Fitting a nanobody to a lipocalin-like protein

The site on this lipocalin-like protein from Bacteroidota poses a problem of mixed chemistry. Its strands and loops place nonpolar side chains among acidic, basic and hydroxyl groups, so a binder must cover oily surface without leaving polar groups short of partners. The binder here is a nanobody. All complexes are computer models, and every outcome is a prediction drawn from them, not a measurement.

Target sequence: MRKIFLLLISSFYLIGCKSQKTDIEKQIDLAGIYFVKDTSEKLEINPDGNYILYNPKGNDHYETEKCVYASKGKWKLLSNDVFEITSEDYQVKQKGFEYELKKENKYSQDSLYINVEFPNDFHPVKLNFYFNNSNNKSIHTESTVIKLLKSKYLLPKSTYSINRNHITFSLDANISGTNLYNGRILFEVFEEDVDTEKTNYLTITLPNFDLCFYEFEPYNQEIIFIKNTKELFWKGYVWNKLHN

Starting nanobody: QVQLVESGGGSVQAGGSLRLSCVASGDVPLIQTMGWFRQAPGKEREGVAALRTKNGKTYYADSVKGRFTVSLDNAKNTVYLQMNSLKPEDTALYYCAAGLINYFDKLIEKNYDYWGQGTQVTVSA

Structure prediction before any mutation:
């Protein structure tokens, strides 16, 4: 009786160990590299609890890959059908958007010129300029040098007051990736009041700009569905596991 | 608005040299990239050489590396294509192009916004 009871206790402990091994084996089975067909989208799920979302190879007309990853952090299995990802450094500090402003007067005097300088060359990023807080007086471009007519975008010239114009510059950035329709959020970089009769050529230099930081895709408990042992459903796509 | 005017085309025997010039006018400060393209009879237009205006970095098609040199004279707003050791295969209509966006692939024509009318280069055997 004591030997049989000890064997039954050992069997119960082994069942408990088997349950733990099953959970670990499910996490190991989830681990792997997943891709979306006909794209360079690649998600790595590591057994150590880390994920990496690799940058697409940029296969249109921007082949400027500087950052290996688009996102990284921790993953956690929630059920047989669902796991979550949470990015490291989810709350982002924006030191790379600190700027220096140089004001000059040159070229055409009916125009305002704006030149944005980044520390490195990389693929084009979307720049947004707003004048006097007007959505109708705005420029959206991937060009780092723009020219605009003062008469179209700026306040009318005055002989009785300072000809001050309020200029805002922002970048699109991925601040949150919590849903399939999560768009880029405008990230205000620059806001200045400029005497546009004294200066018409503005150079905005971002000496600490970091493309990896700018393009980082943050996730906070983002849900990914497990369709089967070889497929995930995420971001509106099926992600296929690479076979050994 | 940017206008581009090429010059310096002509006929030369194989092994000879030519220098093409392209003068840019108008909104020259907005130009990020200058490029040279060519189109041989019955062929698609292809990138030959390009230059990043900010830092003067140059880019070449494999078929012309070591023979062709692109350069920029900022004072004259002129980009040059020095073509040495010319071959009959270099016979083409040569175009100057200017781009307002700094795309990394400098030799793809869709990345350029303004074009010259072209200058003919003919290399006889």
């Amino acid at each position: 009786m004591r030997k049989i009871f000890l064997l039954l206790i050992s069997s119960f402990y082994l069942i408990g160990c088997k349950s733990q091994k099953t959970d670990i084996e499910k996490q190991i089975d989830l681990a792997g590299i997943y891709f979306v067909k006909d794209t360079s989208e690649k998600l790595e799920i590591n057994p150590d609890g880390n994920y990496i979302l690799y940058n697409p190879k940029g296969n249109d007309h921007y082949e400027t890959e500087k950052c290996v990853y688009a996102s990284k952090g921790k993953w956690k299995l929630l059920s047989n059908d669902v796991f979550e990802i949470t990015s490291e450094d989810y709350q982002v500090k924006q030191k790379g958007f600190e700027y220096e402003l140089k004001k000059e007067n040159k070229y055409s005097q009916d125009s305002l010129y704006i030149n944005v300088e980044f520390p490195n060359d990389f693929h084009p990023v979307k720049l947004n300029f707003y004048f006097n807080n007007s959505n109708n007086k705005s420029i959206h471009t991937e060009s780092t040098v723009i020219k605009l007519l003062k008469s179209k975008y700026l306040l009318p010239k005055s002989t009785y007051s300072i000809n001050r114009n309020h200029i805002t510059f922002s970048l699109d950035a991925n601040i949150s990736g919590t849903n399939l329709y999560n768009g880029r959020i405008l990230f205000e970089v620059f806001e200045e009041d400029v005497d546009t009769e004294k200066t018409n050529y503005l150079t905005i230099t971002l000496p600490n700009f970091d493309l990896c930081f700018y393009e980082f895709e943050p996730y906070n408990q983002e849900i990914i569905f497990i369709k089967n042992t070889k497929e995930l459903f995420w971001k509106g796509y099926v992600w296929n596991k690479l076979h050994n | 608005q940017v206008q581009l005017v090429e010059s310096g085309g002509g006929s030369v025997q194989a092994g000879g040299s030519l220098r093409l010039s392209c003068v840019a006018s108008g909104d020259v400060p907005l130009i990020q990239t200058m490029g040279w393209f060519r189109q041989a009879p019955g062929k698609e237009r292809e990138g030959v050489a390009a230059l990043r205006t900010k830092n003067g970095k140059t880019y070449y098609a494999d078929s012309v590396k070591g023979r062709f040199t692109v350069s920029l004279d900022n004072a004259k707003n002129t980009v040059y294509l020095q073509m040495n050791s010319l071959k009959p295969e270099d016979t083409a209509l040569y175009y100057c192009a200017a781009g307002l966006i700094n795309y990394f692939d400098k030799l793809i024509e869709k990345n350029y916004d303004y074009w010259g009318q072209g200058t003919q280069v003919t290399v006889s055997a």

Residues are numbered sequentially along each chain, not by an antibody scheme. Each round mutates the parent sequence, the best design so far, and is compared with it.

In round 1, p.Asp27Ser ranks lower. Binder Asp27, in CDR1, forms a salt bridge with target Lys147, which a neutral serine cannot reproduce. The variant has no reliable modeled position on the target, and the lost charge pair is a likely cause. Asp27 stays.

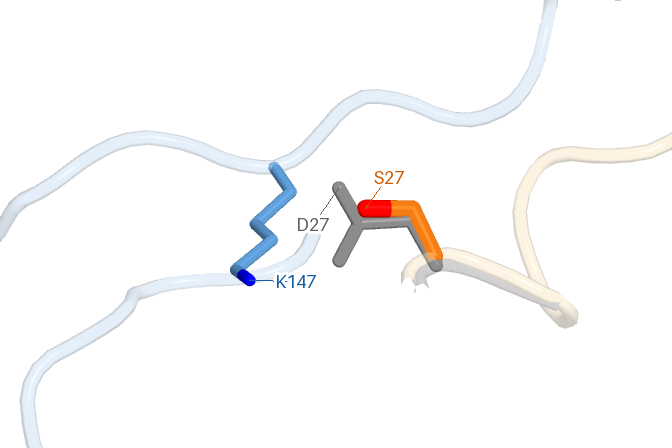
The p.Asp27Ser variant laid onto the parent pose near target Lys147, with the old side chain gray, the new one orange and target residues blue. Here and below, any dashes link polar atoms that lie close in one sampled model; the text goes by what most predictions agree on, which may be fewer bonds.

Round 2, p.Leu30Asp/p.Asn111Lys, is strongly disfavored by the calculation. Binder Leu30 in CDR1 rests against target Val145 and Lys147, whereas Asn111 in CDR3 has no consistent contact. The variant cannot be placed with confidence. Burying a carboxylate against valine could be costly even with a lysine nearby, though the second mutation may contribute. Both are discarded.

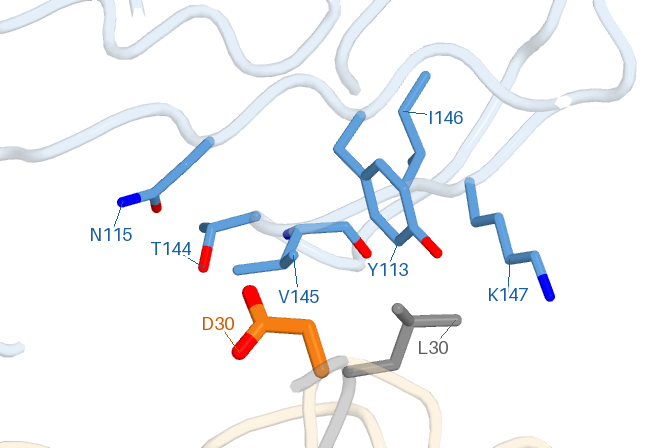
The p.Leu30Asp site laid onto the parent pose, with target Val145, Ile146 and Lys147.

Round 3 tests p.Ile101Ser/p.Tyr103Gln, which ranks below the parent sequence. Both CDR3 residues originally touch target Pro124, and binder Ile101 also covers target Glu142 and Ser143. With two smaller, polar replacements, no dependable binding geometry emerges. Loss of nonpolar contact is plausible, but neither mutation can be blamed individually, and the pair is dropped.

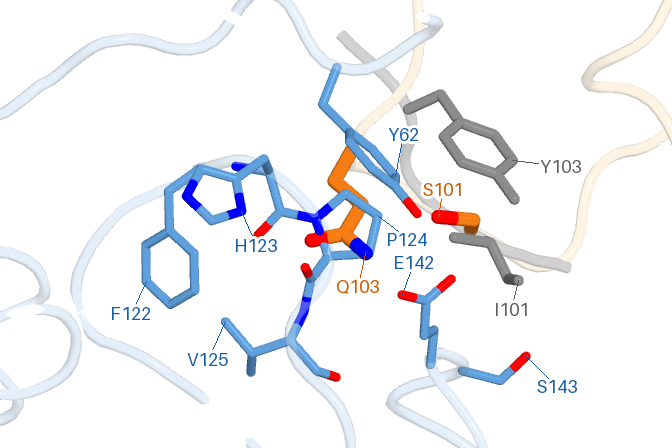
The p.Ile101Ser/p.Tyr103Gln variant laid onto the parent pose, with target Pro124, Glu142 and Ser143.

In round 4, p.Ile101Gly ranks far lower. Glycine removes the whole side chain that meets target Pro124, Glu142 and Ser143, and the modeled placement becomes uncertain. This single mutation shows that binder position 101 matters, probably by filling space or restraining the loop. The parent sequence is kept.

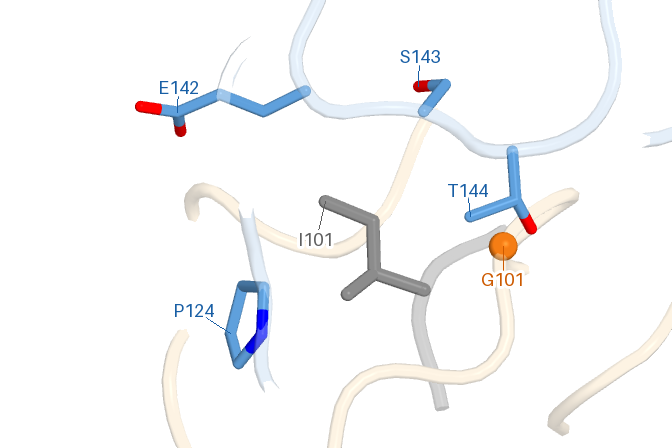
The p.Ile101Gly mutation beside target Pro124, Glu142 and Ser143.

The calculation favors round 5, p.Val28Thr/p.Ile101Val. Binder Val101 keeps all three target partners of isoleucine, suggesting that a shorter branched side chain suffices. Binder position 28, in CDR1, has no persistent contact as either residue. Elsewhere, binder Lys57 gains a hydrogen bond to the backbone of target Glu63. The contacts do not reveal which mutation helps, and both enter the parent sequence.

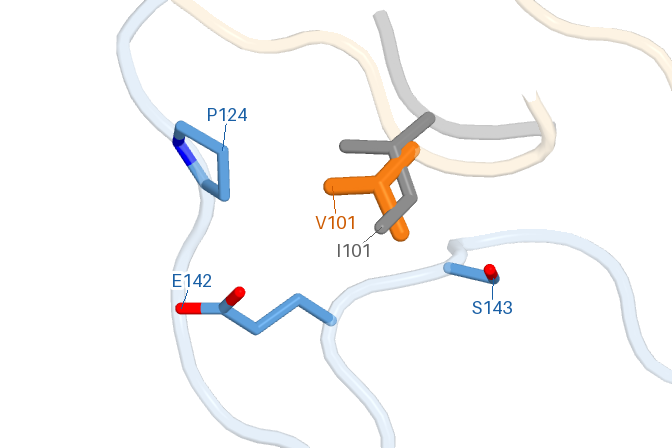
The p.Ile101Val mutation with target Pro124, Glu142 and Ser143.

Round 6 applies p.Tyr103Gln alone, and it ranks higher. The binder's tyrosine lies against target Pro124, while glutamine only grazes target Thr64, Pro124 and Glu142. The nanobody shifts, losing its Lys57 hydrogen bond and bringing its Tyr59 against target Glu63. Removing the ring may allow a better overall fit. Gln103 is retained, and its result points toward Ser101 as the liability in round 3, although the parent differs.

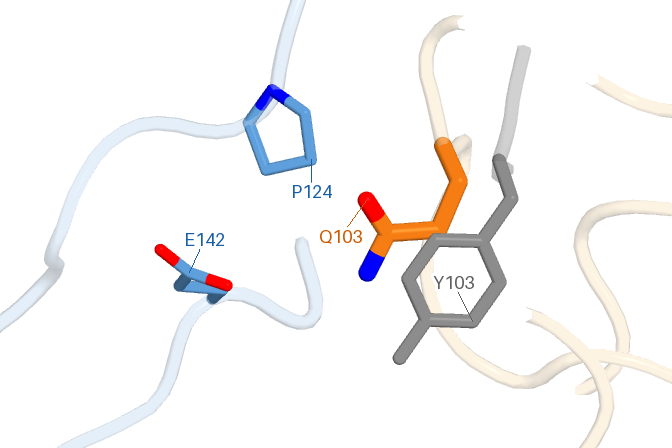
The p.Tyr103Gln mutation with target Pro124 and Glu142.

With p.Asn55Val/p.Leu100Gly, round 7 falls far below the parent sequence. Binder Asn55 in CDR2 only brushes target Asp121, and Leu100 in CDR3 makes a backbone hydrogen bond to target Ser143. The variant finds no convincing placement. Glycine can still make backbone bonds but may loosen the loop, while valine offers aspartate no polar partner. Either could matter, and neither is kept.

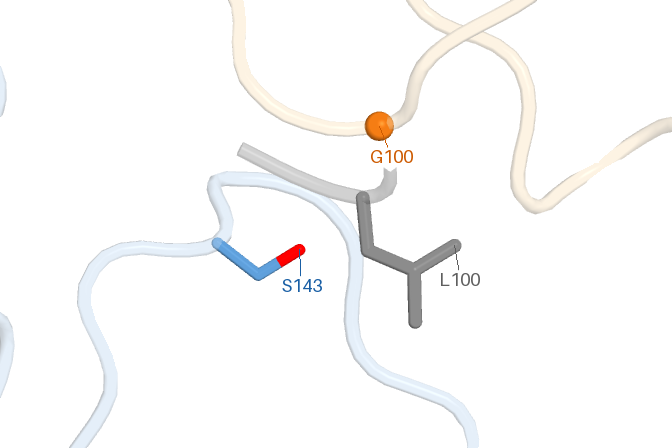
The p.Leu100Gly mutation beside target Ser143.

Round 8, p.Pro29Val, is favored. In CDR1, binder Pro29 contacts target Tyr107, whereas valine reaches both Tyr107 and Tyr113 of the target. Neighboring binder Leu30 also gains contact with target Ile146. A branched side chain, free of proline's backbone constraint, appears to fit this aromatic patch better. Val29 is carried forward.

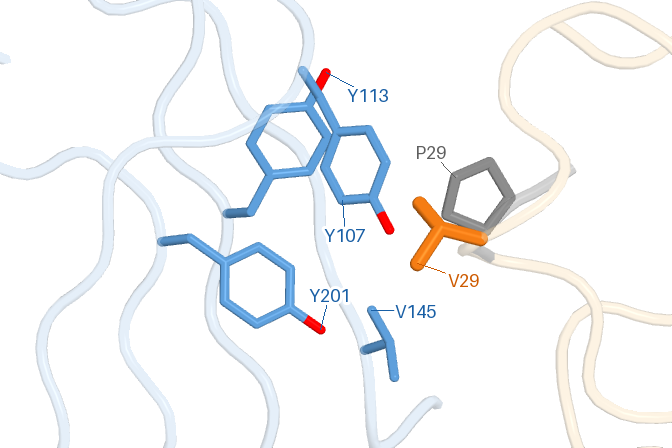
The p.Pro29Val mutation among target Tyr107, Tyr113, Val145 and Tyr201.

In round 9, p.Asn102Tyr/p.Gln103Tyr ranks lower. Binder Asn102 in CDR3 hydrogen bonds to target Asp121, whereas tyrosine lies against that residue and bonds to target Glu63 instead. Binder Tyr103 regains its contact with target Pro124, and binder Phe104 now meets target Asp121. More contact is therefore not necessarily better. Aromatic rings may suit this carboxylate less than an amide does, but the pair also reverses round 6. It is set aside.

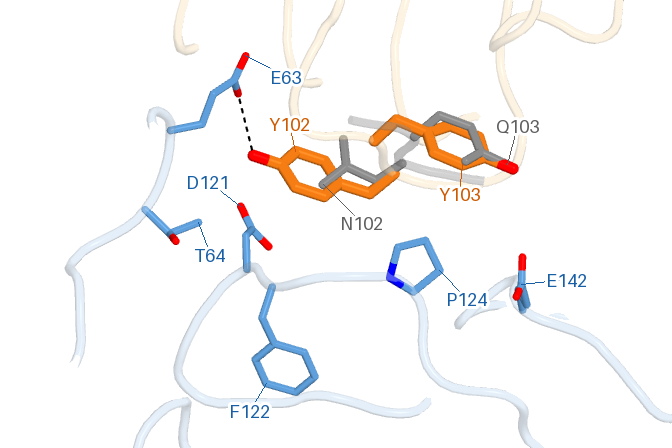
The p.Asn102Tyr/p.Gln103Tyr mutations with target Glu63, Asp121 and Pro124.

Round 10 introduces p.Lys54Tyr/p.Leu107Val and is heavily disfavored. Binder Lys54 in CDR2 only skims target Phe118, and binder Leu107 in CDR3 has no regular partner. The variant's position is unresolved, and such sparse contacts do not explain the decline. Both original residues remain.

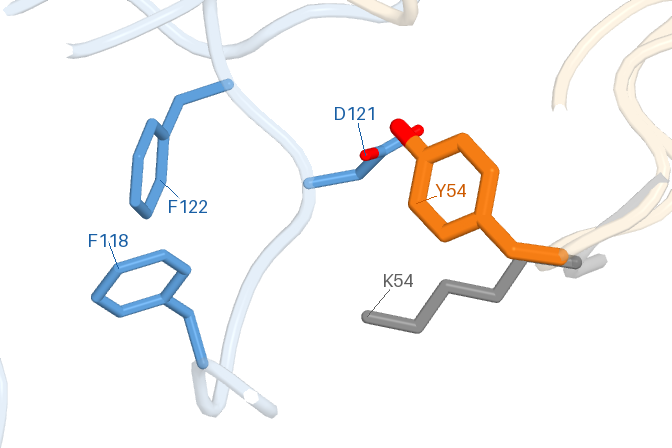
The p.Lys54Tyr site laid onto the parent pose, with target Phe118, Asp121 and Phe122.

Round 11, p.Leu30Val/p.Asn102Ala, also ranks much lower, with no trustworthy model of the complex. Valine has less reach than binder Leu30, which spans target Val145, Ile146 and Lys147. Alanine lacks the amide with which binder Asn102 bonds to target Asp121. Either loss could account for the result, and the parent sequence stands.

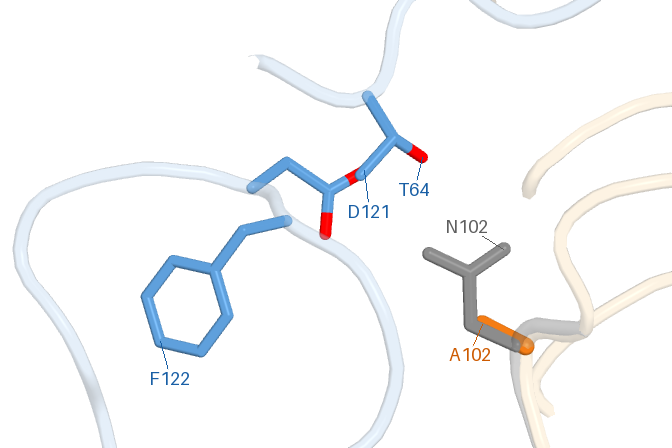
The p.Asn102Ala site laid onto the parent pose, with target Thr64, Asp121 and Phe122.

In round 12, p.Tyr59Phe/p.Phe104Ser ranks higher. In CDR2, binder Tyr59 contacts target Glu63, while phenylalanine extends across target His61, Tyr62, Glu63 and Thr64. In CDR3, binder Phe104 rests on target Tyr62, Thr64 and His123, while serine makes two hydrogen bonds to Thr64, one between backbones. Binder Tyr60 pairs its backbone with target His61, binder Lys54 bonds to the backbone of target Phe118, and binder Arg52 settles against target Asp121. Less bulk may let the chains approach closely enough for backbone pairing. Both mutations are adopted and share the credit.

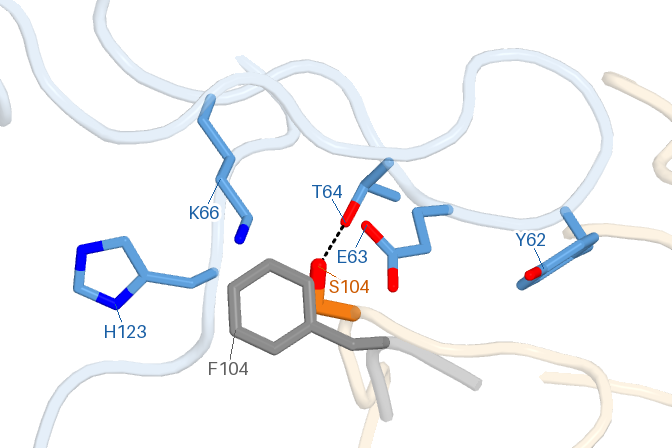
The p.Phe104Ser mutation with target Tyr62, Thr64 and His123.

The calculation strongly disfavors round 13, p.Asp105Phe/p.Lys106Leu. Binder Asp105 in CDR3 touches target Tyr62 and Glu63, and phenylalanine removes the clash of negative charges while keeping only the Tyr62 contact. Binder Lys106 lies against target Tyr62 and pairs with its backbone, but leucine has no lasting contact. Hydrogen bonds also vanish from binder Lys54 to target Phe118, and from binder Tyr60 and Asp62 to target His61. These losses seem to outweigh any electrostatic relief, and the pair is rejected.

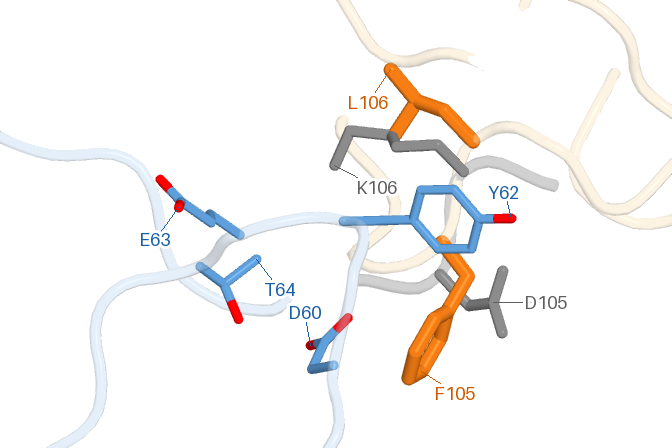
The p.Asp105Phe/p.Lys106Leu mutations with target Tyr62 and Glu63.

Round 14, p.Ser104Gln/p.Lys106Leu, ranks lower. The longer binder Gln104 touches and hydrogen bonds to target His123 in place of serine's two bonds to target Thr64, and binder Leu106 again loses target Tyr62. The nanobody shifts, breaking its Lys54 and Tyr60 hydrogen bonds and the contact between its Phe59 and target Tyr62. Leu106 is a suspect in two consecutive rounds but is not tested alone. Neither mutation is retained.

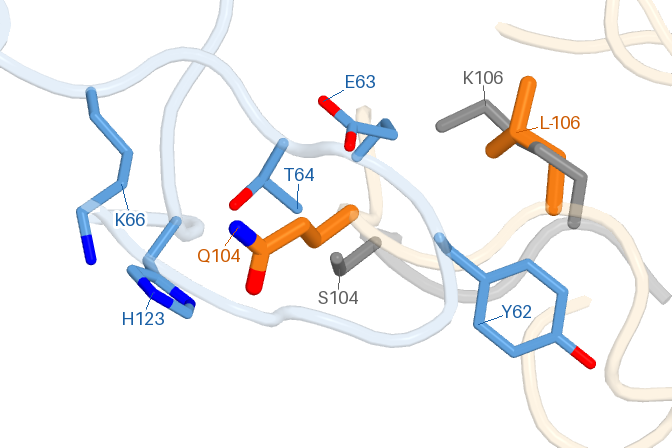
The p.Ser104Gln/p.Lys106Leu mutations with target Tyr62, Thr64 and His123.

In round 15, p.Leu30Pro/p.Phe59Val drops far down the ranking. Binder Pro30 only grazes target Val145 and Lys147, and binder Val59 trades the ring's broad coverage for a faint touch on target Glu63. The hydrogen bonds from binder Lys54, Tyr60 and Asp62 disappear. Both replacements are nonpolar, which suggests that size and shape matter as well. The parent sequence is unchanged.

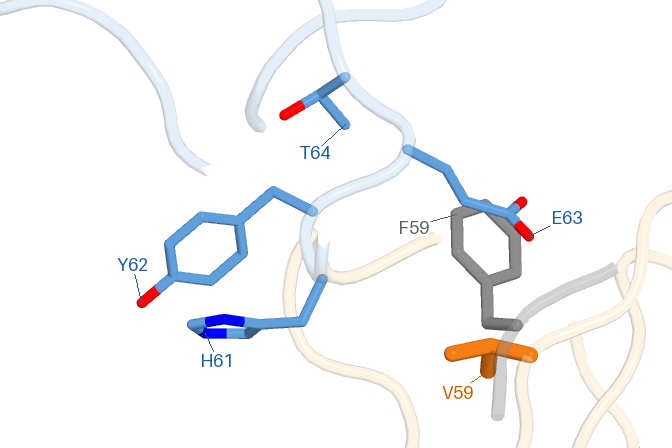
The p.Phe59Val mutation with target His61, Tyr62, Glu63 and Thr64.

Round 16, p.Leu30Val/p.Ser104Asp, is sharply disfavored. Binder Val30 scarcely reaches target Val145 and Lys147, and binder Asp104 leaves target Thr64 for His123. Binder Asn55 gains a hydrogen bond to target Asp121, but binder Tyr60, Asp62 and Lys65 lose contacts with target His61. A shortened side chain and an extra charge near an acidic loop are both plausible costs, and the pair is discarded.

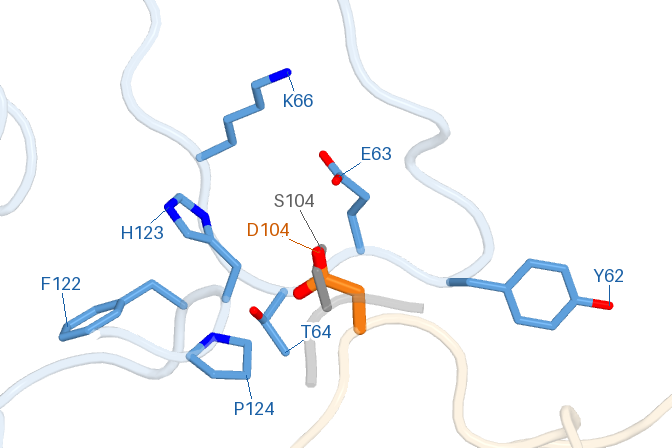
The p.Ser104Asp mutation with target Glu63, Thr64 and His123.

Round 17, p.Leu107Tyr, ranks about level with the parent sequence. Binder Leu107 now lies against target Tyr62, whereas tyrosine meets target His61. As in round 16, binder Asn55 bonds to target Asp121 and the three framework residues lose contacts with His61. Those framework contacts thus appear replaceable. With no clear gain, leucine stays.

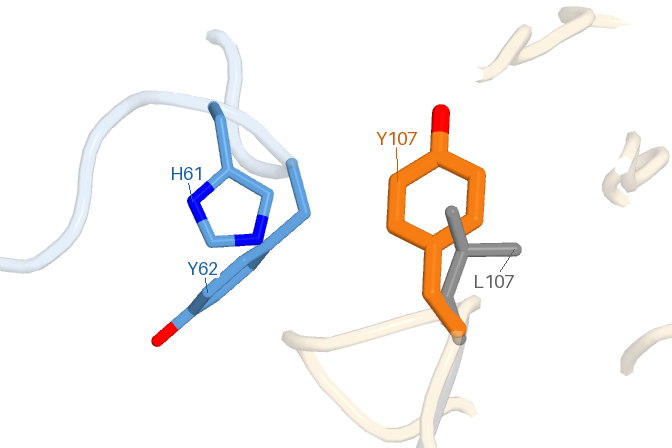
The p.Leu107Tyr mutation with target His61 and Tyr62.

The best design is the product of round 12, carrying p.Val28Thr/p.Pro29Val/p.Tyr59Phe/p.Ile101Val/p.Tyr103Gln/p.Phe104Ser. It ranks far above the starting nanobody, and its interface is predicted with confidence.

Final nanobody: QVQLVESGGGSVQAGGSLRLSCVASGDTVLIQTMGWFRQAPGKEREGVAALRTKNGKTFYADSVKGRFTVSLDNAKNTVYLQMNSLKPEDTALYYCAAGLVNQSDKLIEKNYDYWGQGTQVTVSA

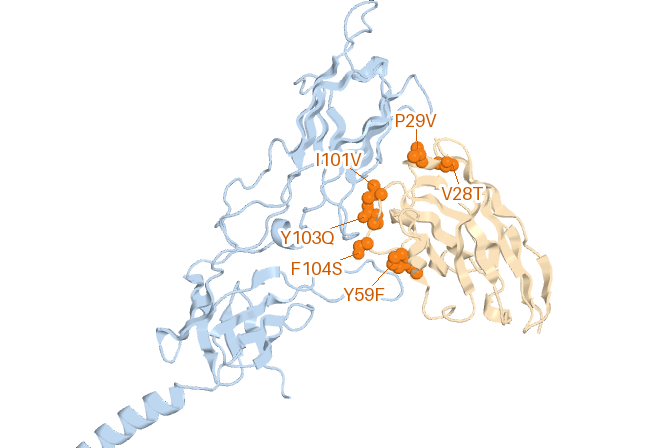
The final complex, with the target pale blue, the binder pale orange and side chains that differ from the start shown as orange spheres.

Near the target's strands, the predictions favor an acidic binder residue 27 opposite target Lys147, valine at 29 against target Tyr107 and Tyr113, and leucine at 30 across target Val145 to Lys147. Beside target Pro124, they favor a branched nonpolar binder residue 101 and glutamine over tyrosine at 103. Target Asp121 is met by binder Arg52 and Asn102, and the backbone of target Phe118 by binder Lys54. Along the target loop from His61 to Thr64, the preferred arrangement combines a phenyl ring at binder position 59, a small hydrogen-bonding serine at 104 and backbone pairing through Lys106.

The calculations argue against removing the charge at binder position 27 or the side chain at 101. They also disfavor variants that replace Leu30, shrink Phe59, enlarge or charge Ser104, or put leucine at 106, although those lessons rest on paired mutations.